Designing a minibinder against a Clostridium DUF1569 protein

The target was a DUF1569 domain-containing protein from Clostridium, with this sequence: MDKKLLKLYSLEEAKKELLNISKSNKVEAPIWSLYKILVHCSQTIEYSMEGYPKLKPKFIQITVGKIAIKKFLKQGFMKHSLTAPVPDAPVIPNEGDVVKAMQKLIFSIDKFLGYKSDLYPHLLFGKLTKSNYDKYFAMHIADHLSELNY

The starting design was a helical minibinder of 78 residues: MSEEELEREIRRIFREEKEFFFEYYGGLDEEEARRLARSGGGSAAGRRAASLRDLAREIDAAFERFMRKLRRRLRRSR

Backbone model:
Amino acid sequence: MDKKLLKLYSLEEAKKELLNISKSNKVEAPIWSLYKILVHCSQTIEYSMEGYPKLKPKFIQITVGKIAIKKFLKQGFMKHSLTAPVPDAPVIPNEGDVVKAMQKLIFSIDKFLGYKSDLYPHLLFGKLTKSNYDKYFAMHIADHLSELNY
Amino acid sequence: MSEEELEREIRRIFREEKEFFFEYYGGLDEEEARRLARSGGGSAAGRRAASLRDLAREIDAAFERFMRKLRRRLRRSR
Repeated sequence: MDKKLLKLYSLEEAKKELLNISKSNKVEAPIWSLYKILVHCSQTIEYSMEGYPKLKPKFIQITVGKIAIKKFLKQGFMKHSLTAPVPDAPVIPNEGDVVKAMQKLIFSIDKFLGYKSDLYPHLLFGKLTKSNYDKYFAMHIADHLSELNY
Repeated sequence: MSEEELEREIRRIFREEKEFFFEYYGGLDEEEARRLARSGGGSAAGRRAASLRDLAREIDAAFERFMRKLRRRLRRSR
């Protein structure tokens, strides 16, 4: 099946799309399982509030990372490897309870949206504002969801 | 570790992280990503490659600014 284009500009939009997936009778996931995508996306959001387990060296964050996130934010989408886990994060099983994983991702999004404390730097992009994290997470979720048929 | 060894190691890490970035975010295979990372925006093919060459040049410029600041700091600490 052809990969569909999906652009999400905020976590609020991402939540709506995730609800559409939860209502679908049939979800095809040719690369990662839906379970693994949901857990992975939840991990990335939670780490902005808890701290990423392994960071790129600071000089990489302020060079490669800073320039890359500036480009992604300007264009409003990203493409990336859809099989790369968060470095040093707990390994995600290929299968599991999709309903619980969806609930966790929605919870992580709502927690982030209401989060008032200082956020931790992203592993590659370094320090981000809450607004830029929101946009980045939406683009990241959209890229993973673009491989699904639902 | 000598200053010269430190600079070589920093440049090695920078090149490796550029290769990873262009493979991971640029949609390039390993060979193309290595070529782009080494040339600082050289002859990668196609329209996407032209956009990636501009990105590579911006990244290289940021790195050289970092290296100038690092060298100044190392000299002051002597």

The target's site combined a largely hydrophobic helical face, running from Phe59 to Phe72, with loops bearing Lys56, Met78 to Ala84, and His122 to Phe125. The binder approached it with its first and third helices. All structures and outcomes described here were predicted by computation, and none was measured.

Round 1 applied Y24I+G26A+S39T to the starting design, and the modelled interface improved. In the binder's first helix, Ile24 kept the tyrosine's backbone hydrogen bond to target Ser81 and its contact with Ala84, but gave up packing against His80 and Ser81. Binder Ala26 grazed target Lys79 and His80, while binder Tyr25 lost its packing with target Met78 and His80. Thr39, in the binder's second helix, made no lasting contact. No single mutation could be credited, and all three were carried forward as the current lead.

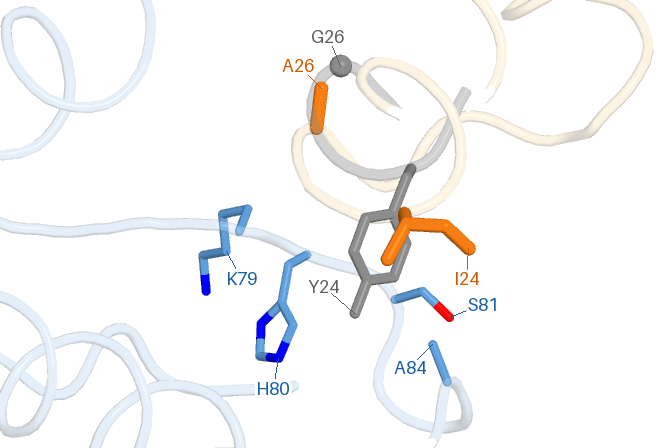
Y24I and G26A beside target Lys79, His80, Ser81 and Ala84, with old side chains in gray, new ones in orange and target residues in blue. Here and below, any dashes link polar atoms that lie close in one sampled model; some don't hold up in repeat predictions, and the text doesn't count them.

Round 2 tried K18F+Y25Q+F63Y, and the modelled interaction became much weaker. Binder Tyr25 had rested against target Phe72, His122, Leu124 and Phe125, binder Phe63 against target Phe59, and binder Lys18 had only brushed target Val64. The variant could not be placed reliably. Losing the Tyr25 ring was a plausible cause, though the other mutations may have contributed.

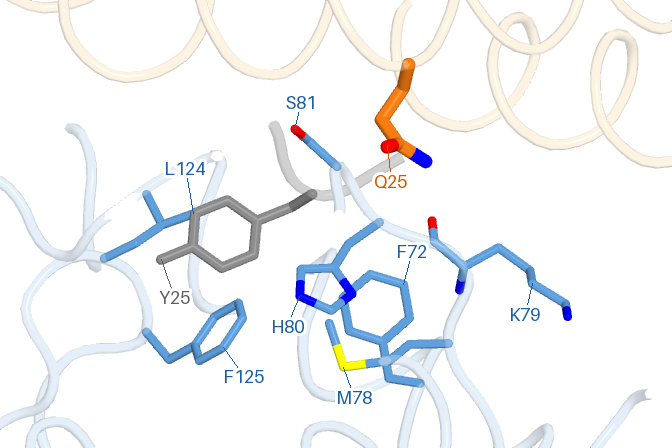
Y25Q laid onto the earlier design's pose, near target Phe72, Met78, Leu124 and Phe125.

In round 3, G27Y was predicted to weaken binding greatly. Gly27, in the loop after the binder's first helix, had skimmed target Lys79, His80 and Ser81. Tyrosine found no stable partner, and the binder lost both Ile24's hydrogen bond to target Ser81 and Ala62's contact with target Ile67. Glycine may allow a backbone turn that a bulky residue resists.

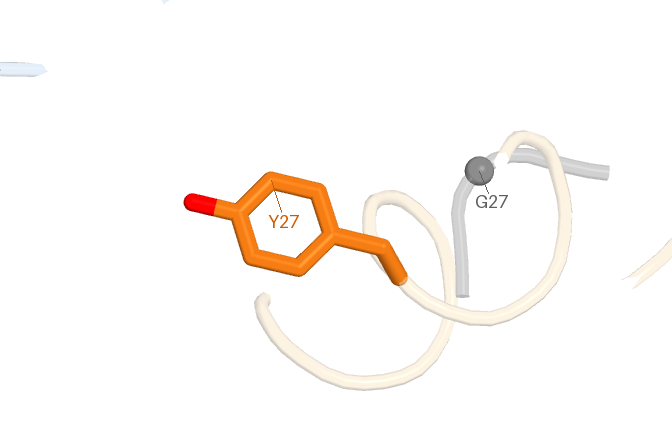
G27Y, with the old binder laid onto the new pose.

With F14D in round 4, the modelled interface deteriorated sharply. Phe14, in the binder's first helix, had covered target Ile60 and Val64, and with aspartate there was no dependable bound arrangement. Burying a charge against these nonpolar side chains would probably be costly, since they cannot replace the water it sheds.

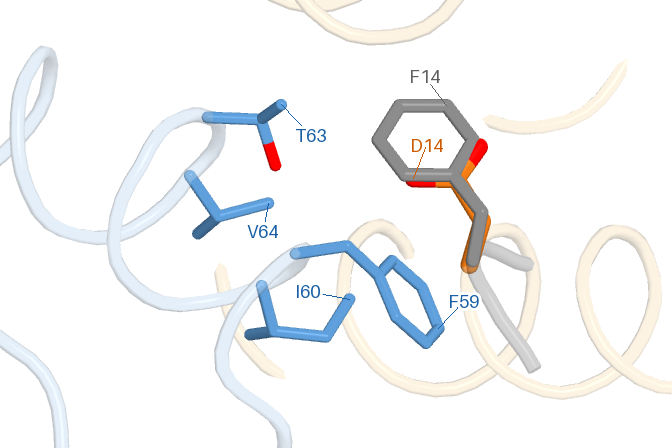
F14D with target Phe59, Ile60, Thr63 and Val64.

Round 5 introduced F21Y, which made the modelled interaction much weaker. This first-helix residue still met target Val64 and Ala68 but exchanged Phe72 for Leu124, while binder Leu55 and Ala62 both lost target Ile67. The added hydroxyl may have fitted poorly in these hydrophobic surroundings and disturbed the seating of the third helix.

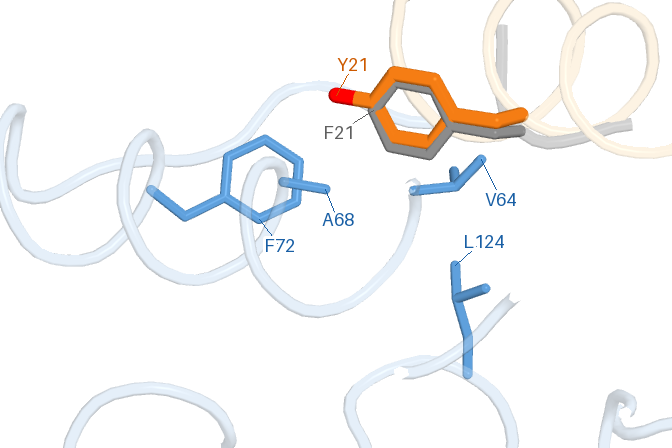
F21Y among target Val64, Ala68, Phe72 and Leu124.

Round 6 combined G27L+I59Y+F63N, and predicted binding weakened severely. In the binder's third helix, Ile59 had lain against target Val64 and Ile67, and Phe63 against target Phe59. No trustworthy complex emerged for the variant. Crowding at position 59, polarity at 63 and loss of the loop glycine were all possible causes.

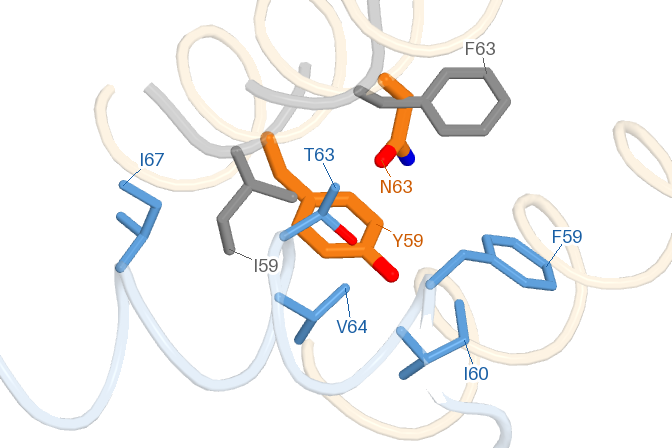
I59Y and F63N laid onto the earlier design's pose, near target Phe59, Val64 and Ile67.

Round 7 tested F21M, and the modelled interaction got stronger. Binder Met21 touched target Val64, Ala68 and Leu124, giving up the phenylalanine's contact with Phe72. Binder Tyr25 regained target Met78, and binder Gly27 formed a backbone hydrogen bond with target Lys79. Tyrosine at position 21 had also reached Leu124, so that contact alone could not explain the gain. More likely, a flexible nonpolar chain filled the space while letting its neighbours settle. This variant became the current lead.

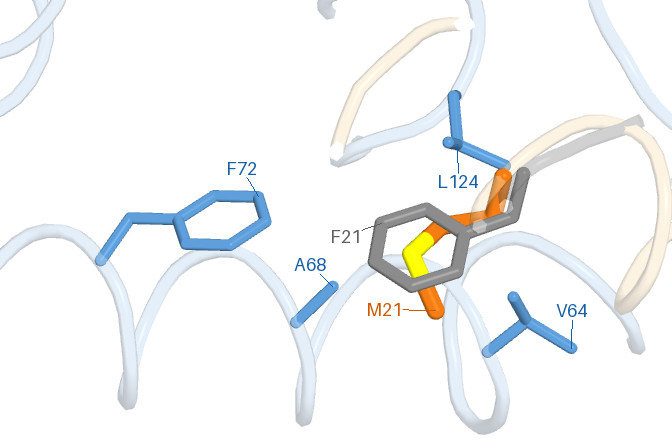
F21M among target Val64, Ala68, Phe72 and Leu124.

In round 8, F22L caused a large deterioration of the modelled interface. Neither residue at this first-helix position consistently touched the target, yet binder Tyr25 lost target His122, and binder Gly27 lost its bond to target Lys79. Phe22 may have supported the binder's own shape near the loop.

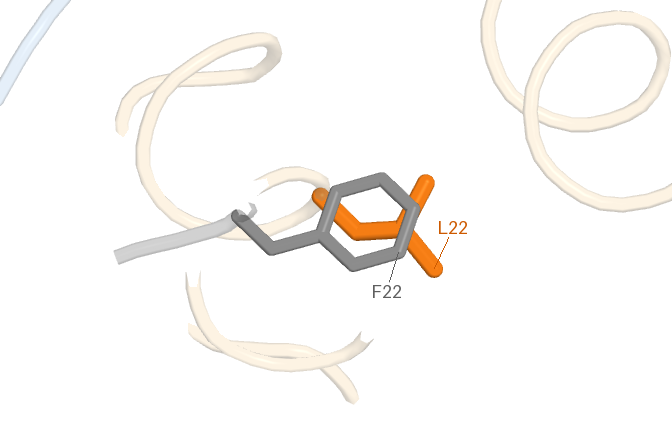
F22L in the binder's first helix.

Round 9 made the mutation I10V, which left predicted binding about the same. Valine, one carbon smaller, kept this first-helix position against target Phe59, suggesting that the extra carbon mattered little. The current lead retained Ile10.

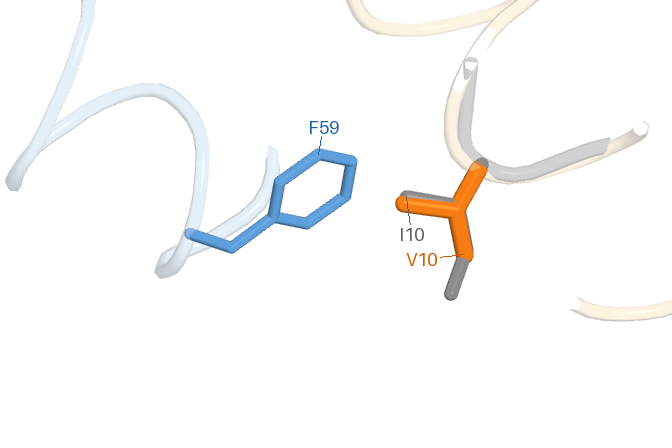
I10V next to target Phe59.

G46A, in round 10, was predicted to weaken binding. This position, in the loop before the binder's third helix, had no persistent target contact with either residue, so the contacts did not explain the result.

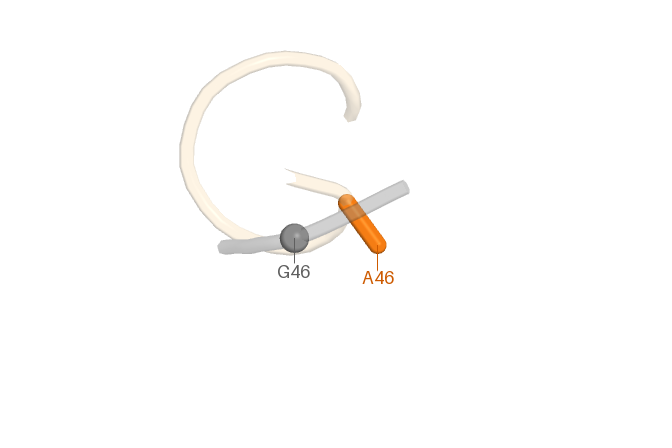
G46A in a binder loop.

Round 11 brought M21A+G46A+R48N, and the modelled interface deteriorated greatly. Binder Ala21 only grazed target Val64, and Asn48, in the binder's third helix, lost the arginine's faint contact with target Lys79. Binder Tyr25, Gly27 and Ala62 also lost their links to target His122, Lys79 and Ile67, respectively. G46A alone had done less harm, so a gap left by the methionine plausibly added to the damage, although R48N could not be excluded.

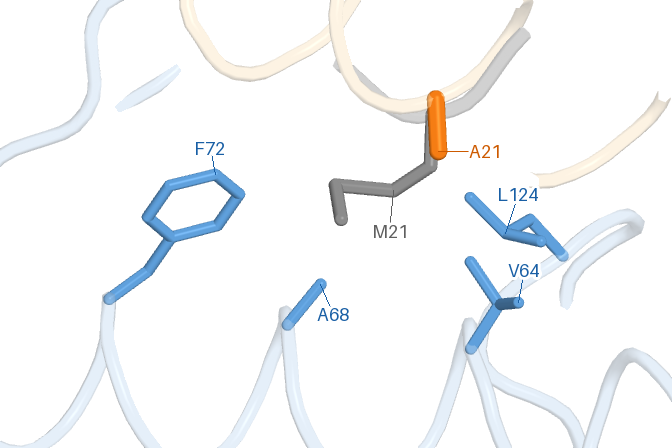
M21A with target Val64, Ala68, Phe72 and Leu124.

After A62H in round 12, the modelled interaction was far weaker. Ala62, in the binder's third helix, had sat against target Thr63 and Ile67, whereas the histidine variant had no reliable placement. The helices probably approached too closely there to admit a ring.

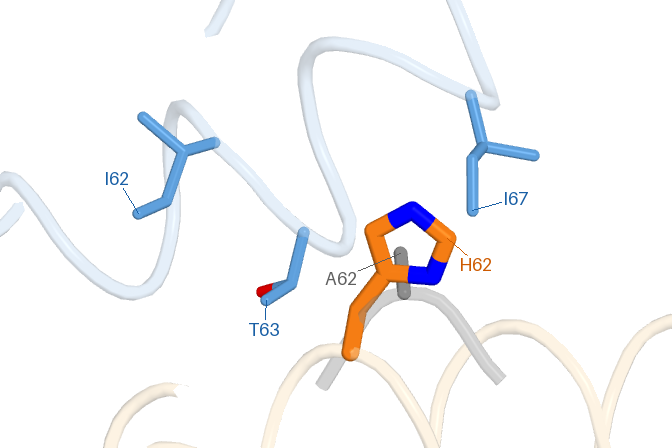
A62H facing target Ile62, Thr63 and Ile67.

Round 13 tried Y25E, which was predicted to weaken binding substantially. Binder Tyr25 had nestled among target Phe72, Met78, His122, Leu124 and Phe125, but glutamate merely brushed Phe72 and Lys79. Binder Ile24 gained target His80 while losing its bond to Ser81, and binder Phe20 and Met21 lost target Lys56 and Leu124, respectively. The pocket appeared to favor an aromatic ring over a polar chain, consistent with the glutamine variant in round 2.

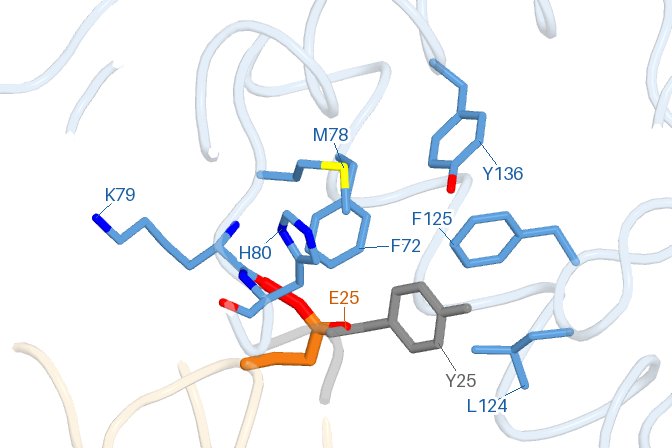
Y25E among target Phe72, Met78, Lys79, Leu124 and Phe125.

With E23K+R35A+R38A in round 14, the modelled interface was essentially as good as before. Binder position 23, in the first helix, still only skimmed target Ser81, and the two second-helix positions stayed out of the interface. Binder Ser51 lost its hydrogen bond to target Lys71 without an evident net cost. These mutations were not kept.

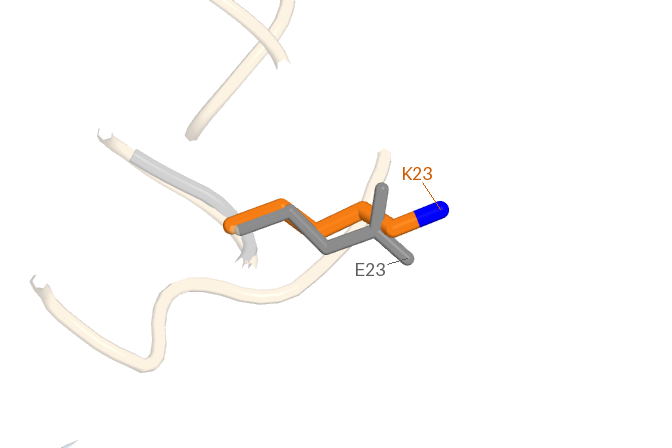
E23K in the binder's first helix.

Round 15 tested S51T, and the modelled interaction weakened sharply. Ser51, in the binder's third helix, had hydrogen-bonded to target Lys71, which threonine hardly reached. Binder Ile24 lost target Ala84 and exchanged its Ser81 hydrogen bond for simple packing. Binder Phe20 lost target Lys56, while binder Phe63 gained target Thr63. Since round 14 had tolerated losing the Lys71 bond, the likelier cause was this wider shift, perhaps driven by threonine's extra methyl group.

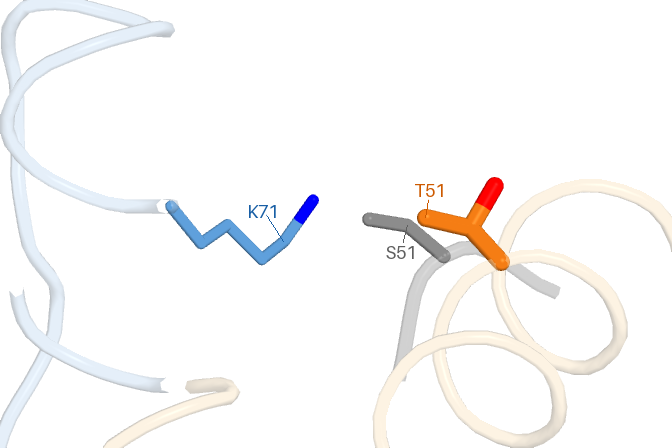
S51T beside target Lys71.

In round 16, F66V made the modelled interface much worse. Phe66, in the binder's third helix, had leaned on target Phe59, and the valine variant could not be positioned with confidence. A short, branched side chain probably could not replace the ring's reach, and valine also tends to suit helices less well.

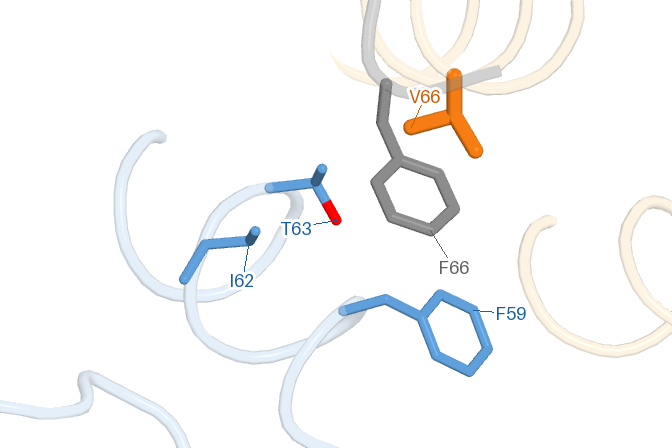
F66V near target Phe59, Ile62 and Thr63.

Round 17 introduced K18E, and predicted binding fell steeply. Both residues at this first-helix position only grazed target Val64, though binder Ala62 lost target Ile67. The contacts explained little, but reversing the charge may have created repulsion with the binder's nearby glutamates.

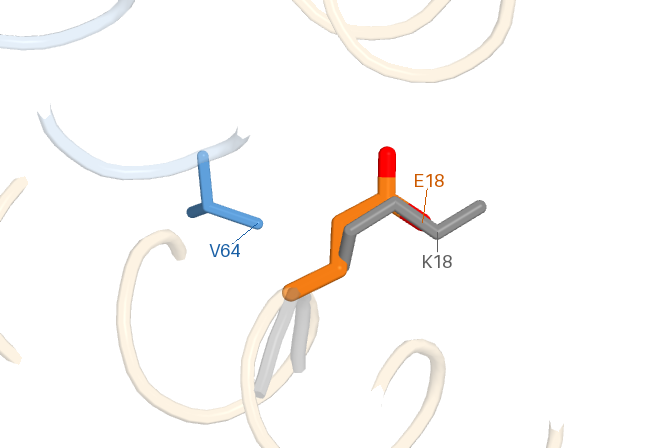
K18E near target Val64.

With L55F in round 18, the modelled interaction became far weaker. This third-helix residue kept target Ile67 but moved from Lys71 to Ala68. Binder Ile24 and Tyr25 gained target His80 and Lys71, respectively, while binder Phe20 and Met21 lost target Lys56 and Leu124. The backbone bond to target Ser81 also disappeared. The larger ring seemed to displace the first helix, at a cost the new contacts did not repay.

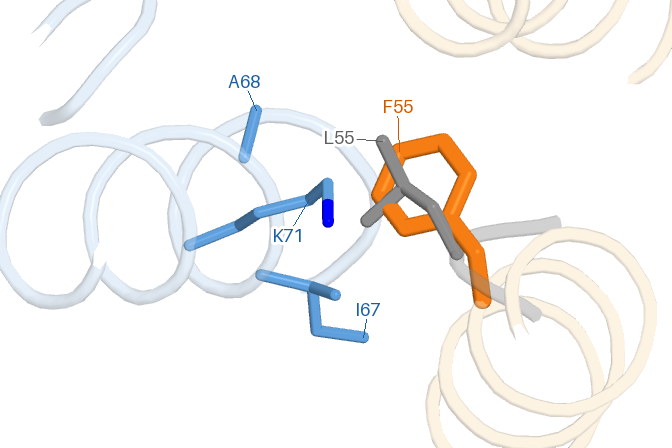
L55F with target Ile67, Ala68 and Lys71.

Round 19 combined M21V+I59K+F63S, and the modelled interface deteriorated severely. The original binder residues had together covered target Phe59, Val64, Ile67, Ala68 and Leu124, and the variant yielded no credible complex. Shortening one, charging another and making the third polar probably removed much of the hydrophobic fit, though their effects could not be separated.

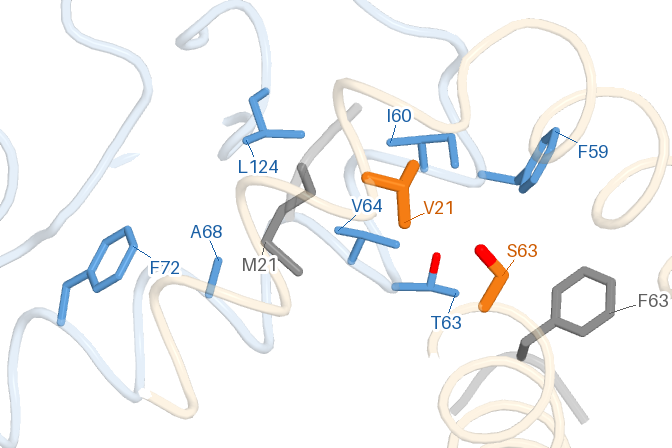
M21V and F63S with target Phe59, Val64, Ala68 and Leu124.

The best design was the lead from round 7, carrying F21M+Y24I+G26A+S39T. Its interface was predicted with confidence and was much improved over the start. Its sequence was: MSEEELEREIRRIFREEKEFMFEIYAGLDEEEARRLARTGGGSAAGRRAASLRDLAREIDAAFERFMRKLRRRLRRSR

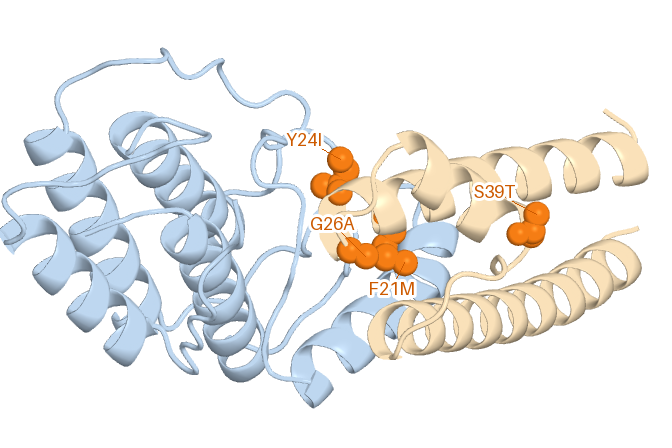
The final complex, with the target in pale blue, the binder in pale orange and side chains that differ from the start as orange spheres.

Overall, the predictions favored a closely fitted hydrophobic surface against the target's helix. Binder Ile10, Ile13, Phe63 and Phe66 surrounded target Phe59, with valine tolerated at position 10, while binder Phe14, Leu55 and Ile59 covered target Ile60, Val64 and Ile67. Among the residues tried, the binder did best with flexible methionine at 21, aromatic tyrosine at 25, and small side chains at 51 and 62. Polar contacts bordered this surface: backbone hydrogen bonds from binder Ile24 and Gly27 to target Ser81 and Lys79, and a salt bridge from binder Glu17 to target Lys56.

The predictions disfavored acidic residues at binder positions 14, 18 and 25, tyrosine at 21, added bulk at 51, 55 and 62, and replacing the ring at 66 with a short chain. They also favored keeping binder Phe22, Gly27 and Gly46, which offered the target little or no packing but may have held the contacting residues in place.